The starting design is an 85-residue helical minibinder aimed at HigB-1, the plasmid maintenance system killer toxin of Neisseria zoodegmatis. All structures and outcomes here are computed: a predicted interface, rather than an experiment, decides how each design fares.

Target sequence: MIKSFKHKGLAIFFETGNKAGIQANHAEKLKLQLSALNRATSPRDVNAPGWQLHQLSGNLKDHWSIKVNGNWRITFRFNGNDVEVVDYQDYH

Starting design: QRLRARYLAFRFLFRYLRSLVKRGELTREEQREIVAAYMRAQGFSEEDVQEMVESMKDVYAEKDSDESEEILEQLFYLLLKRALQ

Predicted starting complex, target first:
Amino acid sequence: MIKSFKHKGLAIFFETGNKAGIQANHAEKLKLQLSALNRATSPRDVNAPGWQLHQLSGNLKDHWSIKVNGNWRITFRFNGNDVEVVDYQDYH
Amino acid sequence: QRLRARYLAFRFLFRYLRSLVKRGELTREEQREIVAAYMRAQGFSEEDVQEMVESMKDVYAEKDSDESEEILEQLFYLLLKRALQ
């Protein structure tokens, strides 16, 4: 279950559907990915084709990334069965 | 293995149905009915079938593009993975 967001616009989109703080053309993809993250209990639950799930490098234990569109990614941390610090960035 | 094979089979079917819709040989309603029937025959719960059908309505209402189709294929994958757990 998603417990916290780092990205405020994404949090508002998840909670209300308001697209003002996100790339509007990502809305349907983000809706799917956030729904999957909210149901997820482990990283493998968000390993869908084309999402390019990978663990972040270095010392970021249980921090993960999935692809939205183009260079945009969602990053997040697992804490037990919960998903935390959900962020959304353009990674040029 | 079963996850990948069943996903690819659906993806072929779904892309074929899209081509029929684009040629005017199938309506979006008929497409949803075929997908629902396919999923029921594959043993999906009615809850999962309705989630797929409602998502098809919502996604295509927003836009009808290659991305729309990929989103729906990815949804099917996630529903299938959940059903096989």
């Amino acid at each position: 279950m998603i417990k916290s967001f780092k990205h405020k616009g994404l949090a508002i989109f998840f909670e209300t559907g308001n697209k003002a703080g996100i790339q509007a053309n990502h809305a349907e993809k983000l809706k799917l990915q956030l729904s999957a993250l909210n149901r997820a209990t482990s990283p493998r639950d968000v390993n869908a084709p084309g999402w390019q799930l990978h663990q972040l490098s270095g010392n970021l234990k249980d921090h993960w990334s999935i692809k939205v569109n183009g260079n945009w990614r969602i990053t997040f941390r697992f804490n037990g069965n919960d998903v935390e610090v959900v962020d959304y960035q353009d990674y040029h | 293995q079963r996850l990948r094979a069943r996903y690819l089979a659906f993806r072929f079917l779904f892309r074929y149905l899209r081509s029929l819709v684009k040629r005017g040989e199938l309506t979006r309603e008929e497409q949803r009915e075929i997908v629902a029937a396919y999923m029921r025959a594959q043993g999906f719960s009615e809850e999962d079938v309705q989630e797929m059908v409602e998502s098809m309505k919502d996604v295509y209402a927003e836009k009808d593009s290659d991305e729309s189709e990929e989103i729906l294929e990815q949804l099917f994958y996630l529903l299938l993975k959940r059903a096989l757990q």

The binder lays its fourth helix across the target's helical residues Glu28, Lys29 and Leu32 and its loop residues Ala48, Pro49 and Trp51. The binder's third helix adds salt bridges to the target's Lys19, Lys31 and Arg39, while Tyr7, on its first helix, rests on Pro49. Every edit below is to the binder, and the residues it touches are the target's.

## Design 1

Tyr7 rests on Pro49, Glu62 pairs with Lys19 while lying against the like-charged Glu28, and Arg82 sits near another positive charge, Arg39. Would you expect Tyr7Met, Glu62His and Arg82Glu to help engagement?

Result: No, predicted engagement is far poorer. The model cannot place the binder reliably, so contacts offer no explanation.

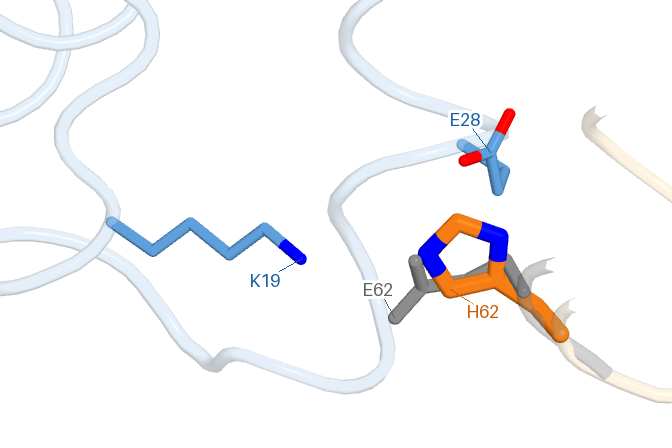
Glu62His beside the target's Lys19 and Glu28, with the old side chain gray, the new one orange and target residues blue. In every panel, a dashed line is a polar contact in that particular model; the discussion ignores those that don't recur across predictions.

## Design 2

Glu51 forms a salt bridge with Arg39, Glu62 forms one with Lys19, and Leu78 nestles against Leu32, Ala48 and Trp51. Do Glu51Leu, Glu62His and Leu78Phe weaken predicted binding?

Result: Yes, greatly. No dependable pose emerges, though removing two acids and enlarging a central side chain could each contribute.

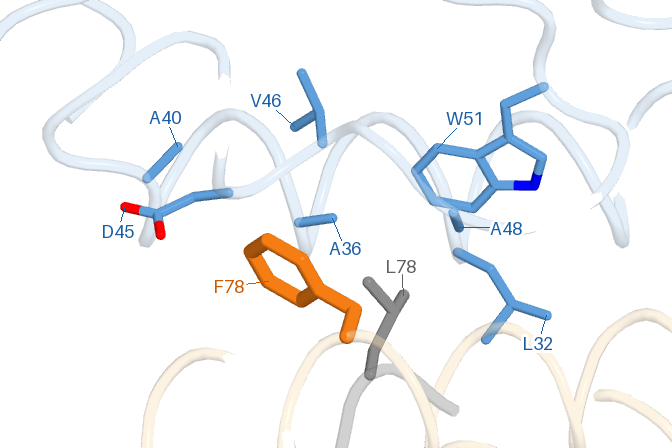
Leu78Phe among the target's Leu32, Ala36, Ala48 and Trp51.

## Design 3

Besides the salt bridges from Glu51 and Glu62, the binder has a hydrogen bond from Glu67 to Asn69, on a target strand. Is it predicted to attach better after Glu51Ile, Glu62Arg and Glu67Gln?

Result: No, far less well. Arg62 pairs with Glu28, but Ile51 and Gln67 only graze the target. The new salt bridge apparently cannot replace the polar links given up.

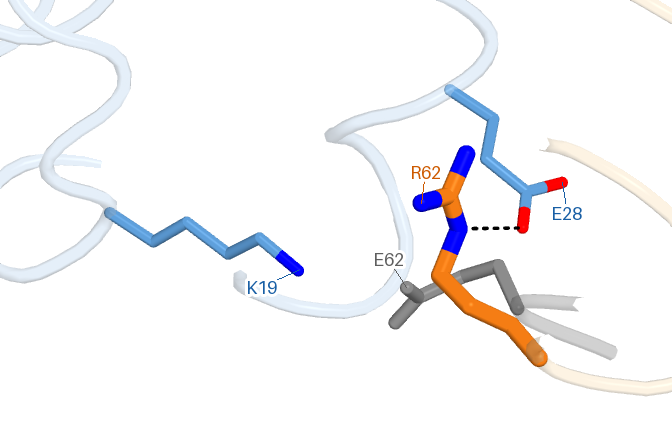
Glu62Arg with the target's Lys19 and Glu28.

## Design 4

Say we make Glu51Leu, Leu75Phe and Tyr77His, at residues that touch Arg39, Leu32 and the Ala48–Pro49 loop, respectively. Gain, loss or no real change?

Result: A large predicted loss. The placement is too uncertain to read contacts from, although a rigid ring at 75 may be hard to accommodate.

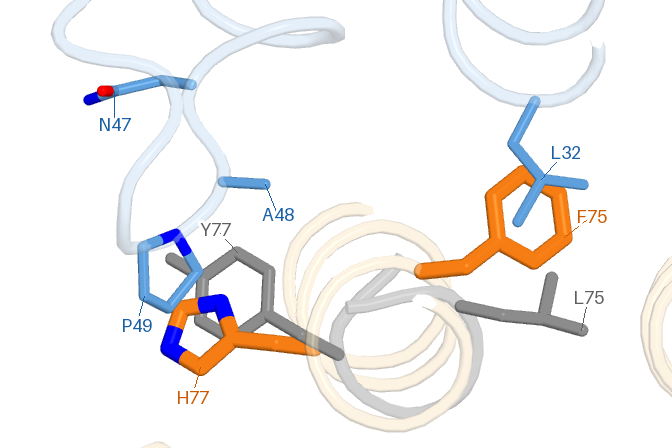
Tyr77His and Leu75Phe near the target's Leu32, Ala48 and Pro49.

## Design 5

Arg2 in the first helix, Thr27 in a loop and Ala83 in the fourth helix make no lasting contact. Would Arg2Glu, Thr27Ser and Ala83Lys hurt the binder's grip?

Result: No, predicted binding holds about steady. The replacements also stay clear of the target, which probably explains why even a charge reversal is tolerated.

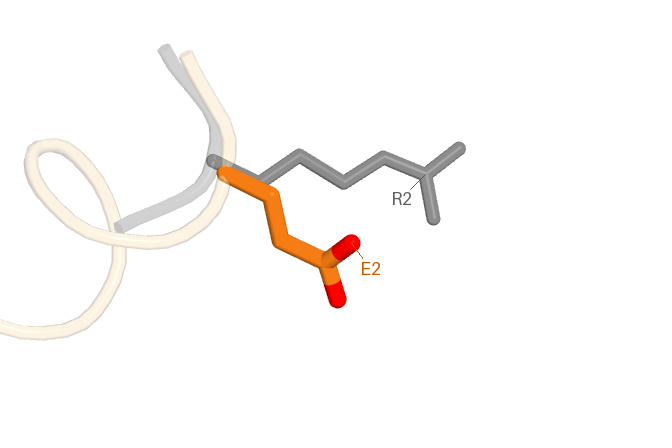
Arg2Glu, with no target residue close enough to draw.

## Design 6

Glu51 pairs with Arg39, Leu75 touches Leu32, and Lys63, in a loop, has no regular partner. Would you expect Glu51Leu, Lys63Arg and Leu75Tyr to help?

Result: No, they should hinder engagement. Leu51 leans on Arg39, Arg63 pairs with Glu28, and Tyr75 keeps Leu32 while hydrogen bonding to Ser35 and Arg39. However, Leu78 loses Leu32 as Ser55 and Ile71 reach it, suggesting that new contacts come at the expense of better packing.

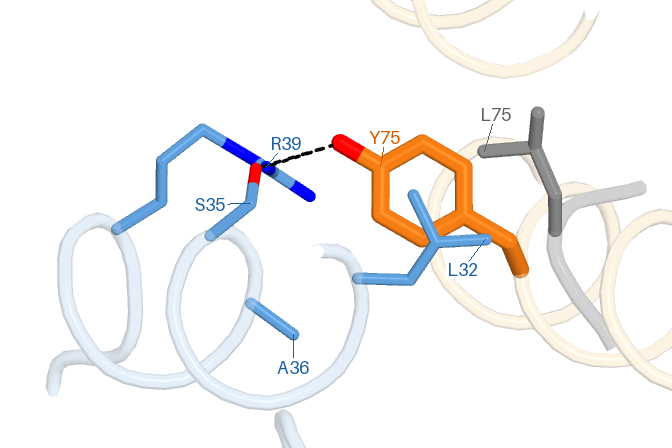
Leu75Tyr beside the target's Leu32, Ser35 and Arg39.

## Design 7

Asp58 forms a salt bridge with Lys31, Leu75 touches Leu32, and Lys81 hydrogen bonds to the backbone of Arg44. Do Asp58Ser, Leu75Ala and Lys81Leu weaken binding?

Result: No, predicted binding strengthens, and all three edits carry forward into the new best design so far. Ser58 hydrogen bonds to Glu28, Ala75 still touches Leu32, and Leu81 rests against Asp45. Leu78 trades Ala48 for Ala36. A smaller residue at 75 may let the helix settle more snugly, though the credit cannot be divided.

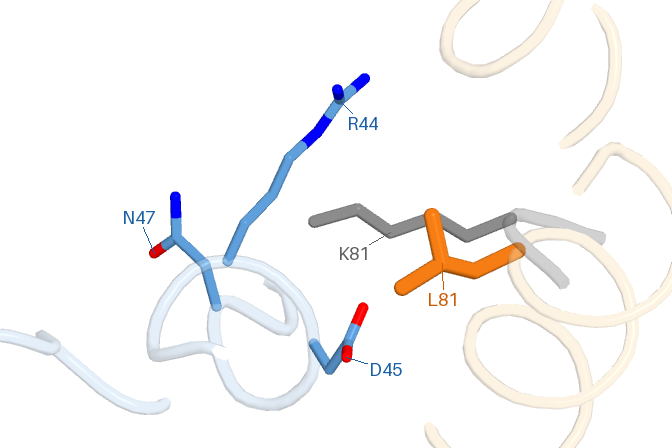
Lys81Leu near the target's Arg44, Asp45 and Asn47.

## Design 8

Glu62 and Glu67 still hold Lys19 and Asn69, while Gln74 lies against Trp51 and hydrogen bonds to it and to Pro49's backbone. Does the binder attach better after Glu62Ser, Glu67Ile and Gln74Tyr?

Result: No, it is predicted to attach less well, and it shifts position. Ser62 loses touch, Ile67 meets Glu28 and Lys29, and Tyr74 reaches Ala36, Ala48, Trp51 and Asp45's backbone. Ser58 and Ala75 lose their partners, so the original hydrogen bonds may have kept the helix aligned.

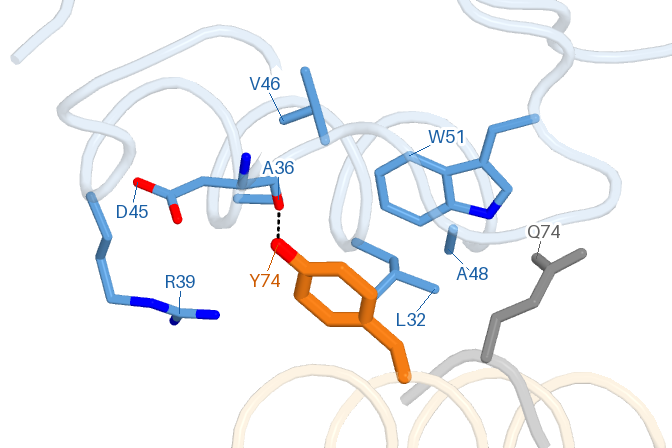
Gln74Tyr among the target's Ala36, Asp45, Ala48 and Trp51.

## Design 9

Say we make Glu62Ile, Glu67Ser and Arg82Lys, replacing the partners of Lys19 and Asn69 and the positive neighbor of Arg39. Gain, loss or no real change?

Result: A large predicted loss. Ile62 lies against Glu28, but Ser67 and Lys82 make no persistent contact. Serine is probably too short to reach Asn69.

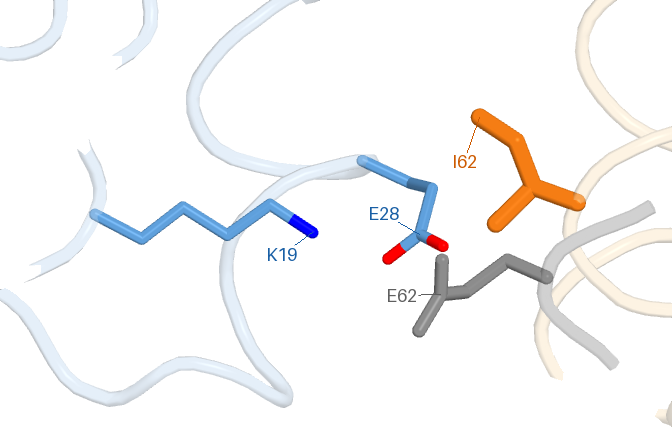
Glu62Ile with the target's Lys19 and Glu28.

## Design 10

Glu67 bonds to Asn69, Ala75 touches Leu32, and Leu78 spans Leu32, Ala36 and Trp51. Would Glu67Ser, Ala75Met and Leu78Val hurt the grip?

Result: Yes, predicted binding weakens sharply. Met75 keeps Leu32, but Ser67 loses Asn69, Val78 reaches only Trp51, and Gln74 stops packing against that ring. Valine seems too short to fill leucine's place.

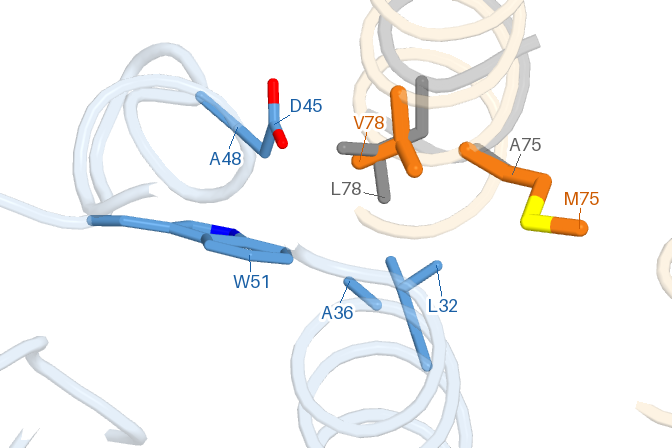
Leu78Val and Ala75Met near the target's Leu32, Ala36 and Trp51.

## Design 11

Gln1 and Leu13 lie away from the interface, while Glu62 sits between an attraction to Lys19 and a repulsion from Glu28. Would you expect Gln1Ser, Leu13Phe and Glu62Ala to help?

Result: Yes, they should, and all three carry forward into the new best design so far. Ser1 and Phe13 stay off the target, making Ala62 the likeliest cause, though it is not tested alone. It keeps touching Glu28 without the repulsion, which may outweigh the lost salt bridge. Other neutral residues here fared poorly, but always alongside further interface edits.

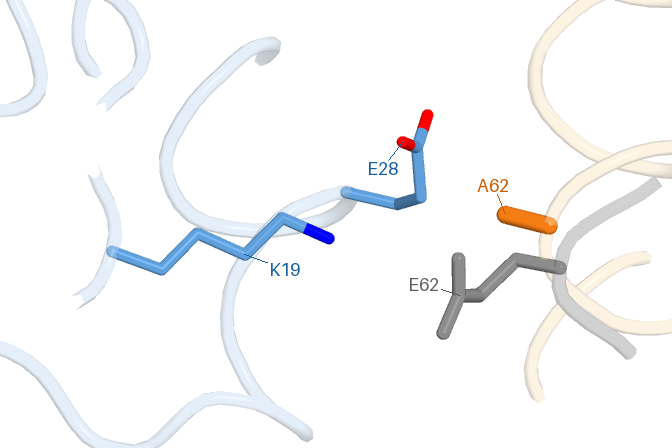
Glu62Ala beside the target's Lys19 and Glu28.

## Design 12

Val59, on the third helix, grazes Glu28, Glu67 bonds to Asn69, and Arg82 lies near Arg39. Do Val59Ile, Glu67Arg and Arg82Gln weaken predicted binding?

Result: Yes. Ile59 rests on Glu28, Arg67 keeps a hydrogen bond to Asn69, and Gln82 lies against Arg39. These contacts do not explain the decline, though a positive charge at 67 may sit poorly near Lys29.

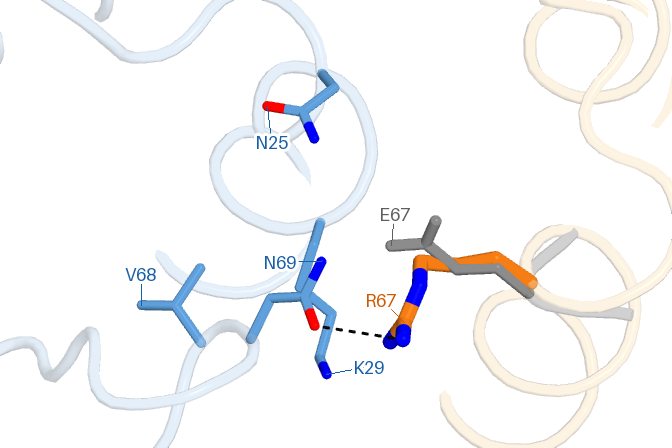
Glu67Arg near the target's Asn25, Lys29 and Asn69.

## Design 13

Glu51 now only brushes Arg39, Glu67 holds Asn69, and Gln74 bonds to Pro49 and Trp51. Is the binder predicted to attach better after Glu51Phe, Glu67Arg and Gln74Leu?

Result: No, far less well, and the model finds no convincing placement. Leucine cannot make glutamine's side-chain hydrogen bonds, which is one possible cause.

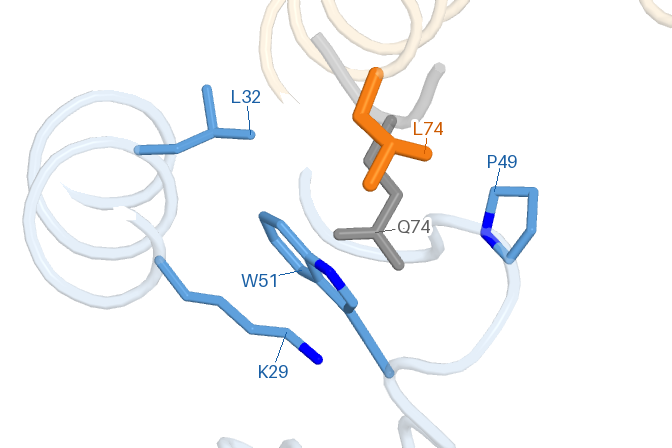
Gln74Leu near the target's Lys29, Leu32, Pro49 and Trp51.

## Design 14

Say we make Glu51Arg, Glu67Asp and Tyr77Arg, at residues that brush Arg39, bond to Asn69 and cover Ala48 and Pro49, respectively. Gain, loss or no real change?

Result: A large predicted loss, with no trustworthy pose. Aromatic rings pack well on proline, so removing Tyr77 may be part of the cost.

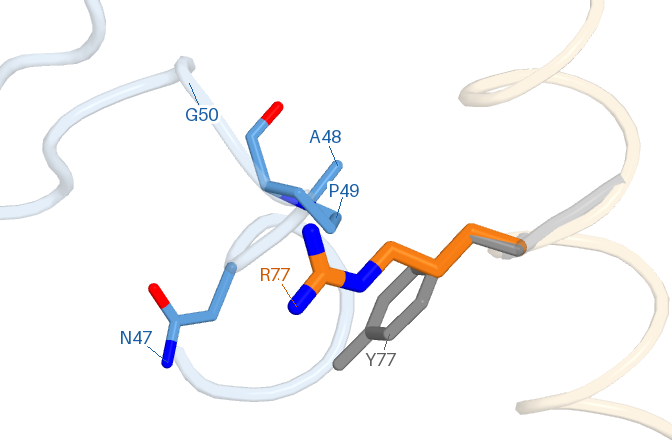
Tyr77Arg, laid onto the earlier design's pose, near the target's Ala48 and Pro49.

## Design 15

Glu51 and Arg82 both lie near Arg39, and Ala75 touches Leu32. Would Glu51Arg, Ala75Gly and Arg82Asn hurt the grip?

Result: Yes, predicted binding weakens. Asn82 loses touch, Arg51 brings a fresh positive charge to Arg39, and Gly75 hardly reaches Leu32, although Leu78 regains Ala48. Glycine both removes a packing methyl group and tends to loosen helices, and either could matter.

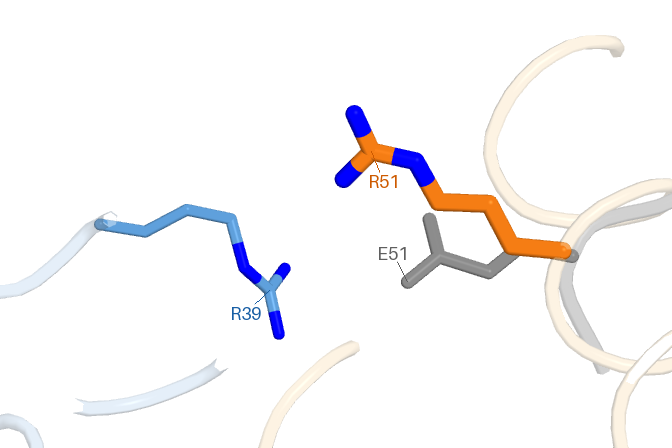
Glu51Arg beside the target's Arg39.

## Design 16

Glu51 skims Arg39, Leu78 spans Leu32, Ala36 and Trp51, and Leu81 rests on Asp45. Would you expect Glu51Leu, Leu78Met and Leu81Val to help?

Result: No, they should hinder engagement severely. Leu51 and Val81 make no lasting contact and Met78 keeps only Trp51, though Val59 now reaches Glu28. Leucine's shape, beyond its hydrophobicity, appears to matter.

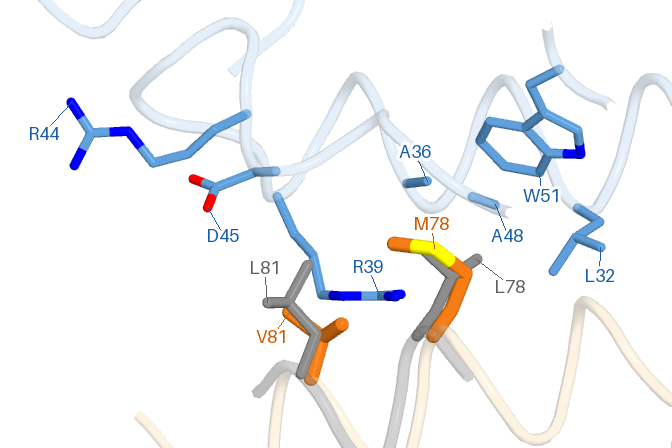
Leu78Met and Leu81Val near the target's Leu32, Ala36, Asp45 and Trp51.

## Design 17

Glu67 holds Asn69, Ile71 lies across Glu28 and Lys29, and Arg82 neighbors Arg39. Do Glu67Leu, Ile71Phe and Arg82Pro weaken predicted binding?

Result: Yes, greatly, leaving the binder's position unresolved. A lost hydrogen bond, a bulkier side chain and a proline in the main contact helix are all plausible causes.

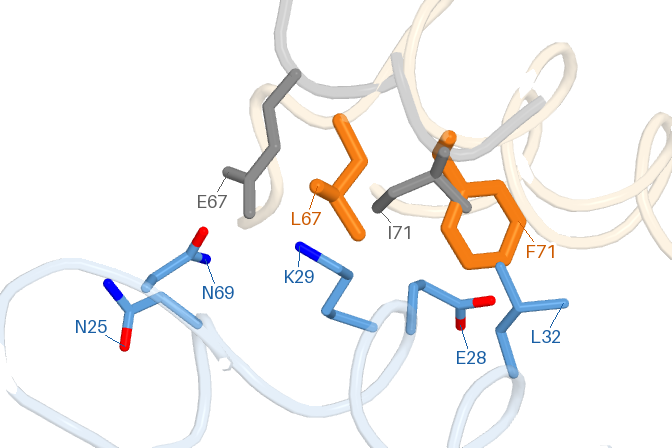
Ile71Phe and Glu67Leu near the target's Glu28, Lys29 and Asn69.

## Design 18

Lys63 has no regular partner, Ile71 covers Glu28 and Lys29, and Leu81 rests on Asp45. Does the binder attach better after Lys63Met, Ile71Ser and Leu81Asp?

Result: No, it is predicted to attach far less well. Met63 skims Asn25, and Ser71 only grazes Lys29 and Leu32. Asp81 pairs with Arg44 but sits near the like-charged Asp45, so the salt bridge probably cannot offset repulsion and lost packing.

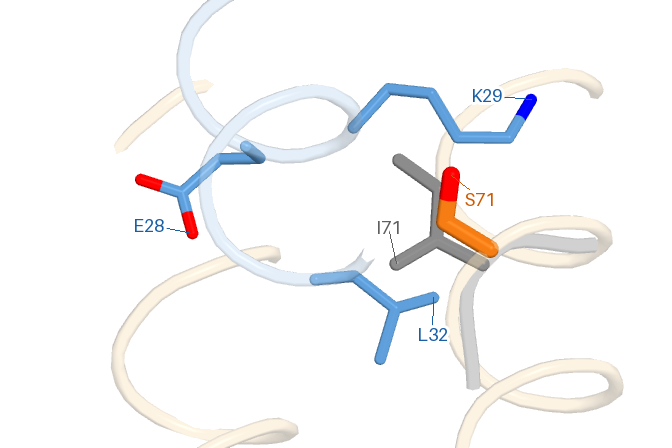
Ile71Ser near the target's Glu28, Lys29 and Leu32.

## What the target wants

Design 11 is the best overall, carrying Gln1Ser, Leu13Phe, Asp58Ser, Glu62Ala, Leu75Ala and Lys81Leu. It is predicted to bind better than the starting design, with a confidently modelled interface.

Final design: SRLRARYLAFRFFFRYLRSLVKRGELTREEQREIVAAYMRAQGFSEEDVQEMVESMKSVYAAKDSDESEEILEQAFYLLLLRALQ

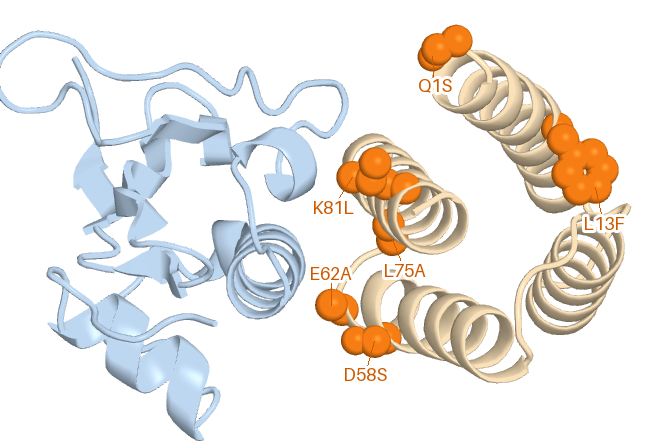
The whole final complex, with the target pale blue, the binder pale orange and side chains that differ from the start as orange spheres.

Because the edits come in groups, each preference is an inference. The predictions favor a closely fitted fourth helix, with the binder's Ile71 across the target's Glu28 and Lys29, a small Ala75 against Leu32, Leu78 spanning Leu32, Ala36 and Trp51, and Leu81 on Asp45. The binder's Tyr7 and Tyr77 supply rings against Pro49.

Hydrogen bonds frame this packing, running from the binder's Glu67 to Asn69, Gln74 to Pro49's backbone and Trp51, and Gln85 to Asp45. Beside the target's Glu28, the predictions favor small, uncharged residues, namely Ser58 and Ala62.

They disfavor bulk or glycine at 75, substitutes for Leu78, an acid at 81, and giving up Glu67 or Gln74. No design replacing Glu51 or Arg82 improves, despite their unremarkable final contacts. Extra salt bridges appear to be a poor trade for the fit of the fourth helix.